The target was the ribonuclease E inhibitor RraB from Sphingomonadaceae.

Target sequence: MVGAAVIDAVADVEIRWQSHVVTLFDENAEVLRGMRDRGVDLDVERTVDFSHIFPTERDAHNFIQACSKAGFAAVKTTVADMDDFDVTVSKAMTPSCVQISETEDLLGKLASRHNGRADGWGFWSN

Starting nanobody (VHH), numbered sequentially along the chain: QVQLQESGGGLVQAGGSLRLSCAASRSDWSIYSANWYRQPPGMQRELVATIGGDDSTKYADSVKGRFTISRDRARNTVYLQMNSLKPEDTGVYYCNAVFLVGGFIHAGSYWGQGTQVTVSS

Co-folded model of the target and the binder:
Amino acid sequence: MVGAAVIDAVADVEIRWQSHVVTLFDENAEVLRGMRDRGVDLDVERTVDFSHIFPTERDAHNFIQACSKAGFAAVKTTVADMDDFDVTVSKAMTPSCVQISETEDLLGKLASRHNGRADGWGFWSN
Amino acid sequence: QVQLQESGGGLVQAGGSLRLSCAASRSDWSIYSANWYRQPPGMQRELVATIGGDDSTKYADSVKGRFTISRDRARNTVYLQMNSLKPEDTGVYYCNAVFLVGGFIHAGSYWGQGTQVTVSS
């Protein structure tokens, strides 16, 4: 009885993934597996930065305010080619494929409400 | 920002060869690792080959022995040599890369726009 319930819960999580999130998950899984195979320690907490690009400063500002209300730390960043406005959202996590992909999807959807888009993620390798 | 550009696709007869290239637009963003994916017509994108920062490689079973991923660090470019091409290799080929800038690893949404490969029987 308990084993069947646990199996169903895992299957339910996988089934509820949106097509977009499934694509992010598959792509991120290969990236993270490659990092682990090359000796990056993915089993420690890291500050993961999620990057977003906006066409106007007002859009970037509105995104930052939305992030703050959702409990995220967001900071505008400077880019060498200054036609776009970048916002980095930082989150402490053990960088699992699920946590990265769900965070990337959540923030990407929030960015698109403010005319922006996700532009990747990263962390310091030490 | 940084962009990846695929090239080298085209129309080729079964049994032929093509070499795809994936180049980064910025030299200060070193390709740390890279993947080639393909998307067959009407199908989901699938992983084809991976090259790591240590030049280790992995391949999908369907291409193993026929495809070779490699890199030219001086040109900041990754290649996919495709030999013994089959009609089922037809699709749009995309590269994706993880970049290293100083000590910071950048991953995620760094994709090219794709290059079409068509293998006729």

All structures here were modeled, and the binding outcomes were predicted from them rather than measured.

The first trial, Lys58Tyr in the binder's CDR2, left computed binding about the same. The lysine had formed a salt bridge with target Asp37 while lying close to the positive charge of target Arg33, and the tyrosine made no consistent contact. Losing an attraction and a repulsion together may have canceled out. The starting design remained the reference, the best design so far and the basis for the next edits.

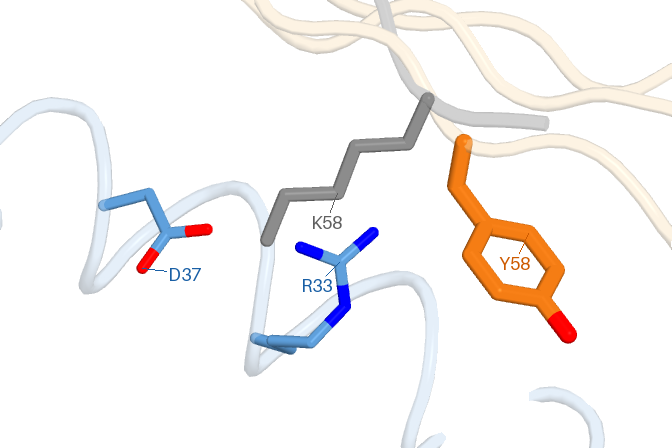
Lys58Tyr near target Arg33 and Asp37, with the old side chain gray, the new one orange and target residues blue. Here and below, any dashes link polar atoms that lie close in one sampled model; only those that persist from model to model count as bonds in the text.

With Gly52Ser and Asp54Asn in CDR2 and Val98Lys in CDR3, computed binding went down sharply, and the binder could no longer be placed reliably. Val98 had rested against Val31 on a target helix, whereas the other two residues had made little or no contact. A charge in that hydrophobic spot was the likeliest problem, though it was not tested alone.

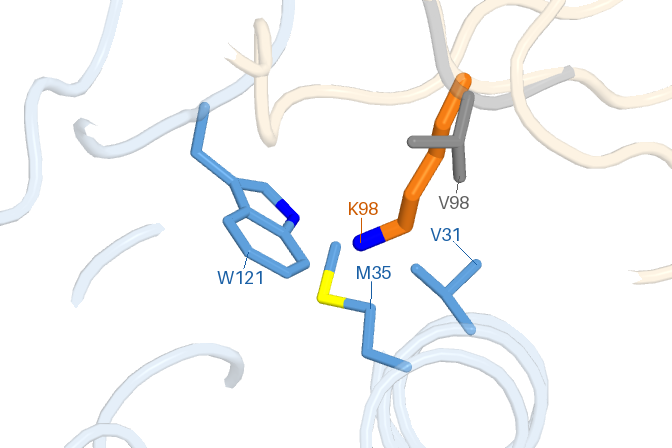
Val98Lys laid onto the earlier pose, beside target Val31, Met35 and Trp121.

His106Phe, a single edit in CDR3, sent computed binding up. The histidine had only grazed target Trp121 and Gly122, but the phenylalanine lay against Ser51, Gly120 and Trp121 on the target's strands. Glycine leaves a sheet's surface exposed, and a nonpolar ring probably covered it better.

The pose shifted too. Binder Ser109 gained a backbone hydrogen bond with target Asp119, binder Ala107 reached target Val31, and binder Tyr32 bonded to the backbone of target Gly34, while binder Phe104 left target Asp49. This design became the reference.

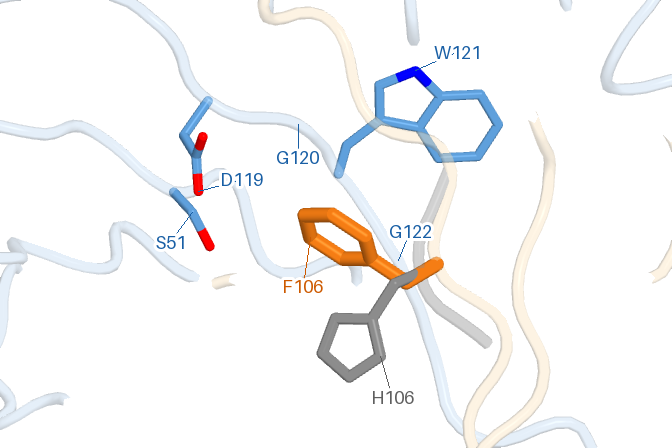
His106Phe with target Ser51 and Asp119 through Gly122.

The CDR3 edits Phe104Tyr and Ala107Val came next, and computed binding went up. Tyr104 kept the ring's contacts with target Gly122, Phe123 and Trp124 and added a hydrogen bond to target Asp49. Val107 kept the backbone bond to target Trp121 and offered more hydrophobic bulk to the same partners, Val31 and Trp121. Binder Ile105 gained packing against target Phe123, and Tyr32 lost its new bond. Either edit could have helped, and both were carried forward.

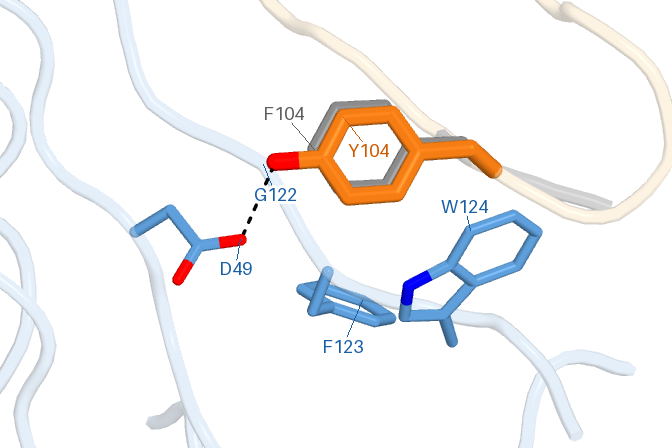
Phe104Tyr with target Asp49, Gly122, Phe123 and Trp124.

Combining Tyr32His in CDR1, Thr50Pro in CDR2 and Phe106Val in CDR3 drove computed binding far down. Valine scarcely reached the strand that Phe106 had covered, and binder Ser109 lost its backbone bond to target Asp119. His32 still leaned on target Arg38 but lacked the tyrosine's hydrogen bond. Losing the ring at 106 plausibly mattered, though proline may also have strained the binder's backbone.

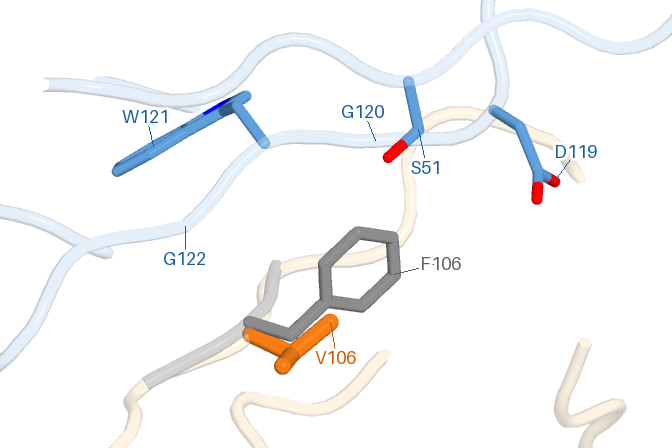
Phe106Val beside target Ser51 and Asp119 through Gly122.

After Tyr32Ile and Asn35Val in CDR1 and Asn96Leu in CDR3, computed binding went down. Like histidine, Ile32 stayed against target Arg38 without a hydrogen bond. Both asparagines had brushed target Val31, and their hydrophobic replacements found no lasting contact. The missing bond offered one explanation, but the trial could not separate the edits.

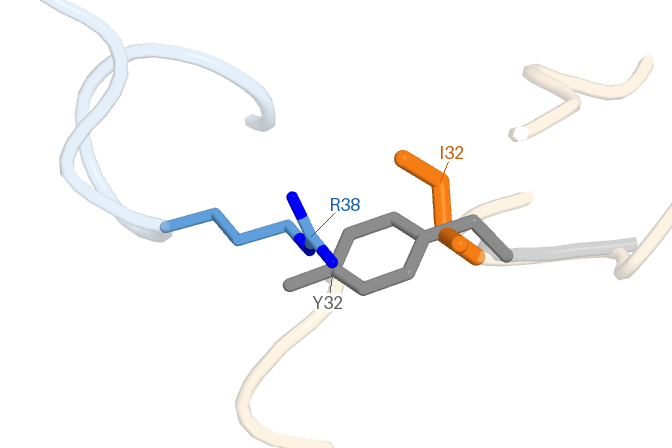
Tyr32Ile next to target Arg38.

Leu100Arg, Val101Tyr and Phe106Tyr, all in CDR3, together brought computed binding down. Tyr106 still covered target Gly120 and Trp121 and added hydrogen bonds to Asp119 and Gly120, while Arg100 and Tyr101 only skimmed target Ser125 and Trp124, respectively. Binder Ile105 lost its packing against target Phe123, but binder Asp54 gained a salt bridge with target Arg38. The contacts did not readily explain the decline.

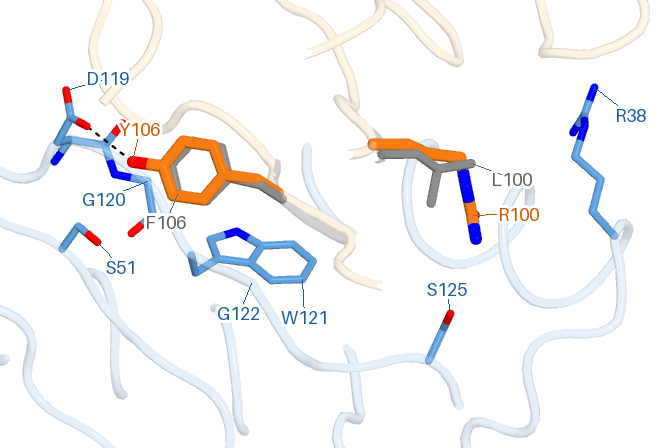
Phe106Tyr and Leu100Arg with target Arg38, Ser51, Asp119 through Gly122, and Ser125.

Pairing Lys58Asn in CDR2 with Ser109Ala in CDR3 made little difference to computed binding, so neither was kept. Asn58 removed the like charge near target Arg33. Ala109 gave up the serine's hydrogen bond to target Glu104 but held the backbone bond to Asp119. Either the hydroxyl mattered little or the relief of repulsion offset its loss.

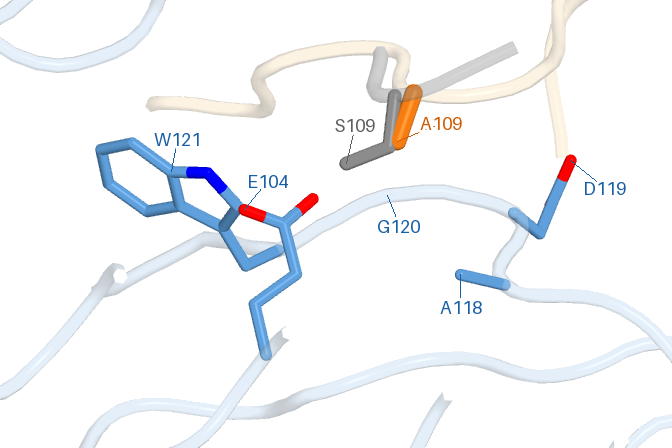
Ser109Ala with target Glu104 and Ala118 through Trp121.

When CDR3 received Tyr104Val, Phe106His and Gly108Ser, computed binding went down steeply, and no reliable pose emerged. Gly108 had made only glancing contact, but the rings at 104 and 106 had together covered the target strand from Gly120 to Trp124. Removing one ring and making the other smaller and more polar probably cost the loop its anchors.

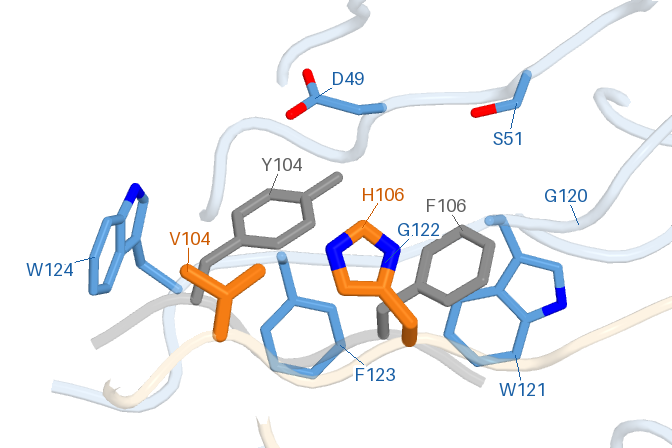
Phe106His and Tyr104Val with target Asp49, Ser51 and Gly120 through Trp124.

With Leu100Ile, Tyr104Arg and Phe106Tyr in CDR3, computed binding held roughly level. The binder adopted a different pose, in which Tyr106 took over the former place of Tyr104, bonding to target Asp49 and lying on Gly122, Phe123 and Trp124. Arg104 met target Trp124 and the backbone of Asn126, and Ile100 had no stable partner. Refilling that aromatic site may have compensated for the lost ring. The reference was unchanged.

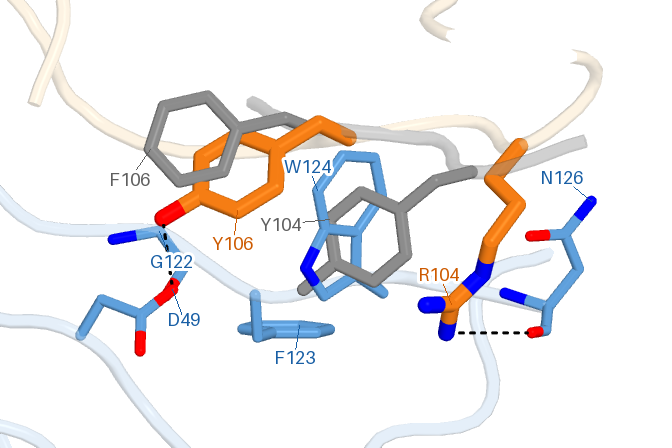
Phe106Tyr and Tyr104Arg near target Asp49, Gly122 through Trp124, and Asn126, with the old binder laid onto the new pose.

Another CDR3 combination, Tyr104Val, Ile105Met and Tyr110Trp, took computed binding a long way down. The pose shifted, and Val104 hardly touched the target. Met105 made its backbone bond with target Ser125 instead of Phe123 and lacked the isoleucine's packing, while binder Gly103 lost its bonds to Ser125. Trp110 occupied the target's Ser51, Gly120 and Trp121 patch. The loop appeared to have slipped along the strand, and its new contacts evidently did not make up for the old.

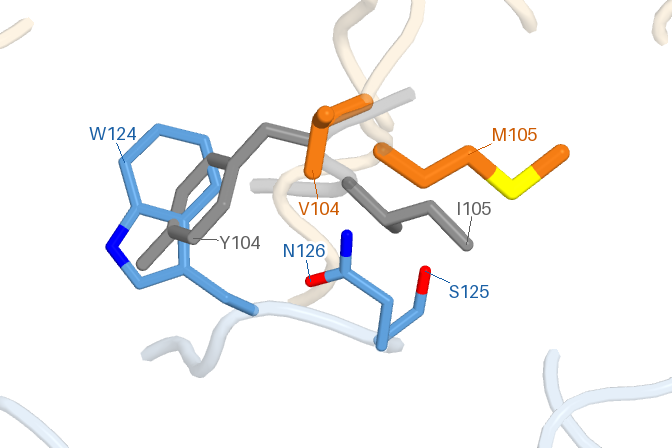
Ile105Met and Tyr104Val near target Trp124, Ser125 and Asn126, with the old binder laid onto the new pose.

Gly53Ser in CDR2, made with Leu100Glu and Gly108Ser in CDR3, moved computed binding up. Ser53 formed a hydrogen bond to target Arg38 where glycine had offered none. Glu100 lost the leucine's faint contact with that arginine, and Ser108 only brushed target Asp119 and Gly120, as glycine had. Binder Ser109 gained packing against target Ala118, while Ile105 lost its own against target Phe123. The new bond was a plausible but unisolated cause, and all three edits entered the reference.

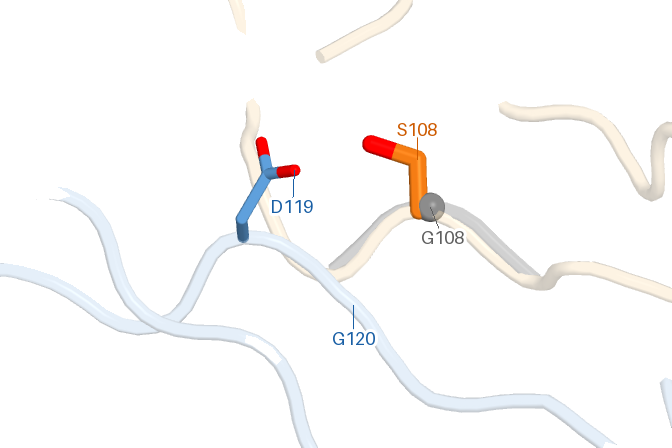
Gly108Ser beside target Asp119 and Gly120.

The CDR2 edits Thr50Phe and Ser53Thr left computed binding essentially where it was and were not retained. Phe50 lost the threonine's hydrogen bond to target Glu30, and binder Leu47 also came away from that residue. Thr53 rested against target Arg38 instead of bonding to it. Neither hydrogen bond seemed indispensable, which argued against crediting the previous gain to the Ser53 bond alone.

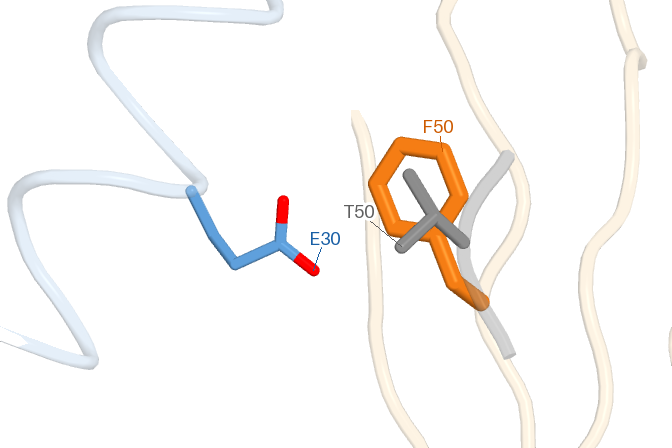
Thr50Phe next to target Glu30.

On introducing Ala34Leu in CDR1 with Val98Ala and Gly102Asp in CDR3, computed binding went up. Leu34 made no steady contact, Ala98 touched target Val31 less than valine had, and Asp102 remained at the fringe of target Trp124. Binder Asp54 gained a salt bridge to target Arg38, while binder Tyr32 lost its packing there and Thr50 its bond to target Glu30. The edited residues' contacts did not explain the gain, which may have been indirect. All three edits were carried forward.

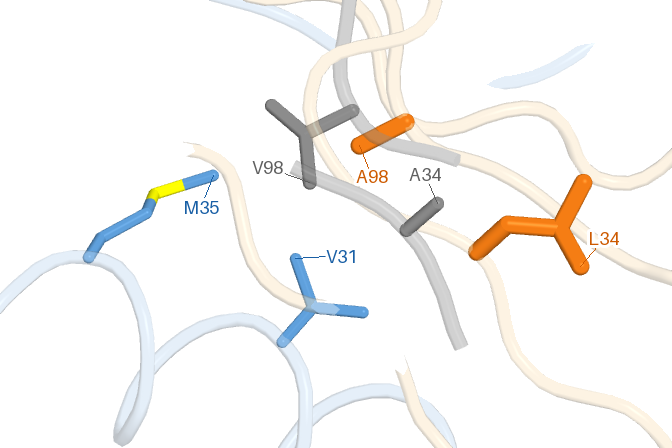
Val98Ala and Ala34Leu with target Val31 and Met35.

The reversion Tyr104Phe produced no appreciable change in computed binding. The hydrogen bond to target Asp49 disappeared, but the ring stayed on Gly122, Phe123 and Trp124. This suggested that the ring mattered more than its hydroxyl, although new contacts from binder Gln1 to target Asp84 and binder Lys58 to target Glu30 may have compensated. The reference kept tyrosine.

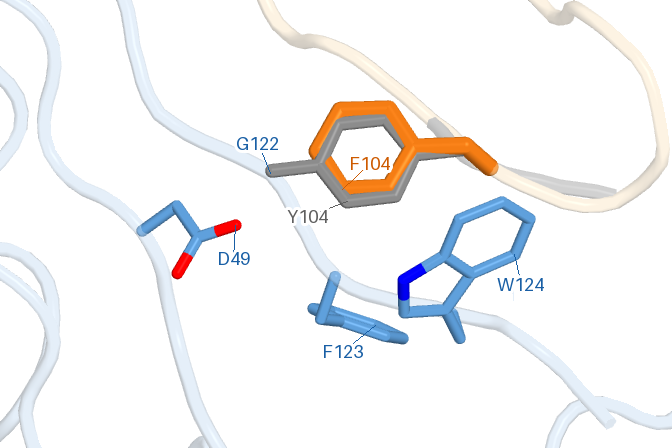
Tyr104Phe with target Asp49, Gly122, Phe123 and Trp124.

With Asp54Ser alone in CDR2, computed binding stayed about level. Aspartate had lain against target Arg38 and paired with its charge, whereas serine barely reached it. Binder Tyr32 meanwhile gained contact with target Met35. The salt bridge apparently added little overall, as often happens when water competes for the charges. Asp54 stayed in the reference.

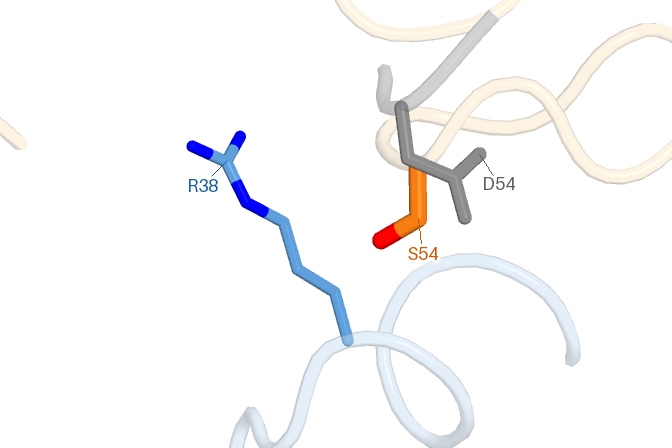
Asp54Ser beside target Arg38.

Tyr104Arg and Ser109Asn in CDR3 sent computed binding down sharply. Arg104 retained contact with target Trp124 but lost Asp49, Gly122 and Phe123, and this time no other ring was seen to fill the vacancy. Binder Ile105 also lost its packing against target Ser125, and Asp54 its salt bridge. Asn109 gave up the bond to target Glu104, added one to the backbone of Ala118 and stayed paired with Asp119. The vacated aromatic site was the likelier cause, though the edits were not separated.

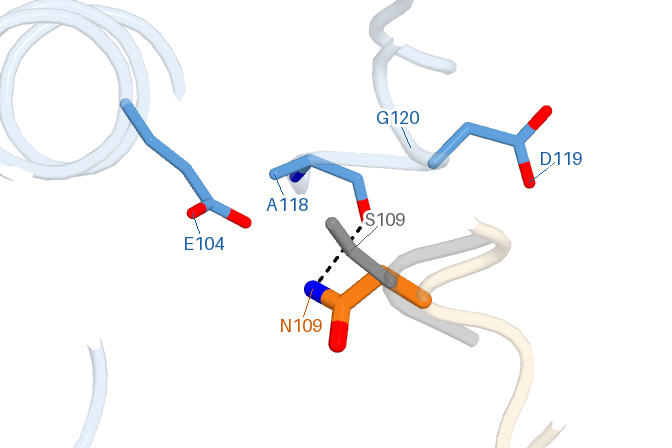
Ser109Asn with target Glu104, Ala118, Asp119 and Gly120.

The best design overall carried Ala34Leu, Gly53Ser, Val98Ala, Leu100Glu, Gly102Asp, Phe104Tyr, His106Phe, Ala107Val and Gly108Ser. Its computed binding was far above that of the start, and its interface was predicted with confidence.

Final sequence: QVQLQESGGGLVQAGGSLRLSCAASRSDWSIYSLNWYRQPPGMQRELVATIGSDDSTKYADSVKGRFTISRDRARNTVYLQMNSLKPEDTGVYYCNAAFEVDGYIFVSSYWGQGTQVTVSS

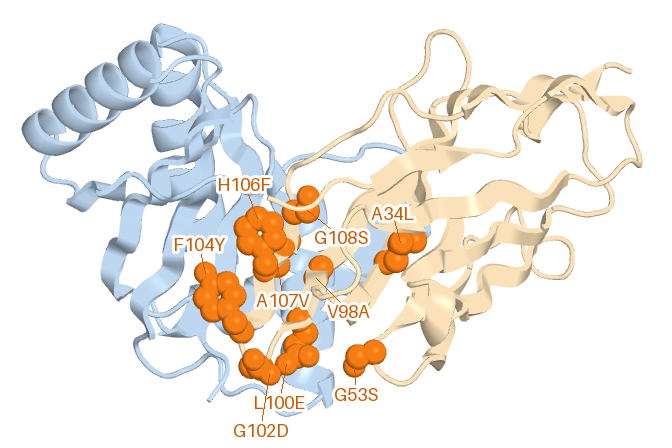
The whole final complex, with the target pale blue, the binder pale orange and side chains that differ from the start as orange spheres.

Above all, the predictions favored a CDR3 running alongside the target's strand, with the backbones of binder Gly103, Ile105, Val107 and Ser109 bonded to target Ser125, Phe123, Trp121 and Asp119, respectively. On that segment they favored two aromatic side chains: phenylalanine or tyrosine at 104, over target Gly122 through Trp124, and phenylalanine at 106, over target Gly120 and Trp121. His106Phe was the only edit shown to raise computed binding by itself. The branched hydrophobic residues Ile105 and Val107 complemented the rings by reaching Met35 and Val31 on the target helix.

Around this core, the best model placed binder Ser53, Asp54 and Ser56 at target Arg38, with framework Gln1 and Trp111 against target Ile53 and Glu27. Small polar residues suited the arginine, but individual side-chain bonds there could be lost at little predicted cost, and binder position 58 was similarly tolerant.

The predictions disfavored leaving either aromatic site empty or shifting the strand pairing at the expense of its packing. More tentatively, since these edits came in groups, they also argued against lysine at binder position 98, beside target Val31, and against histidine or isoleucine in place of binder Tyr32.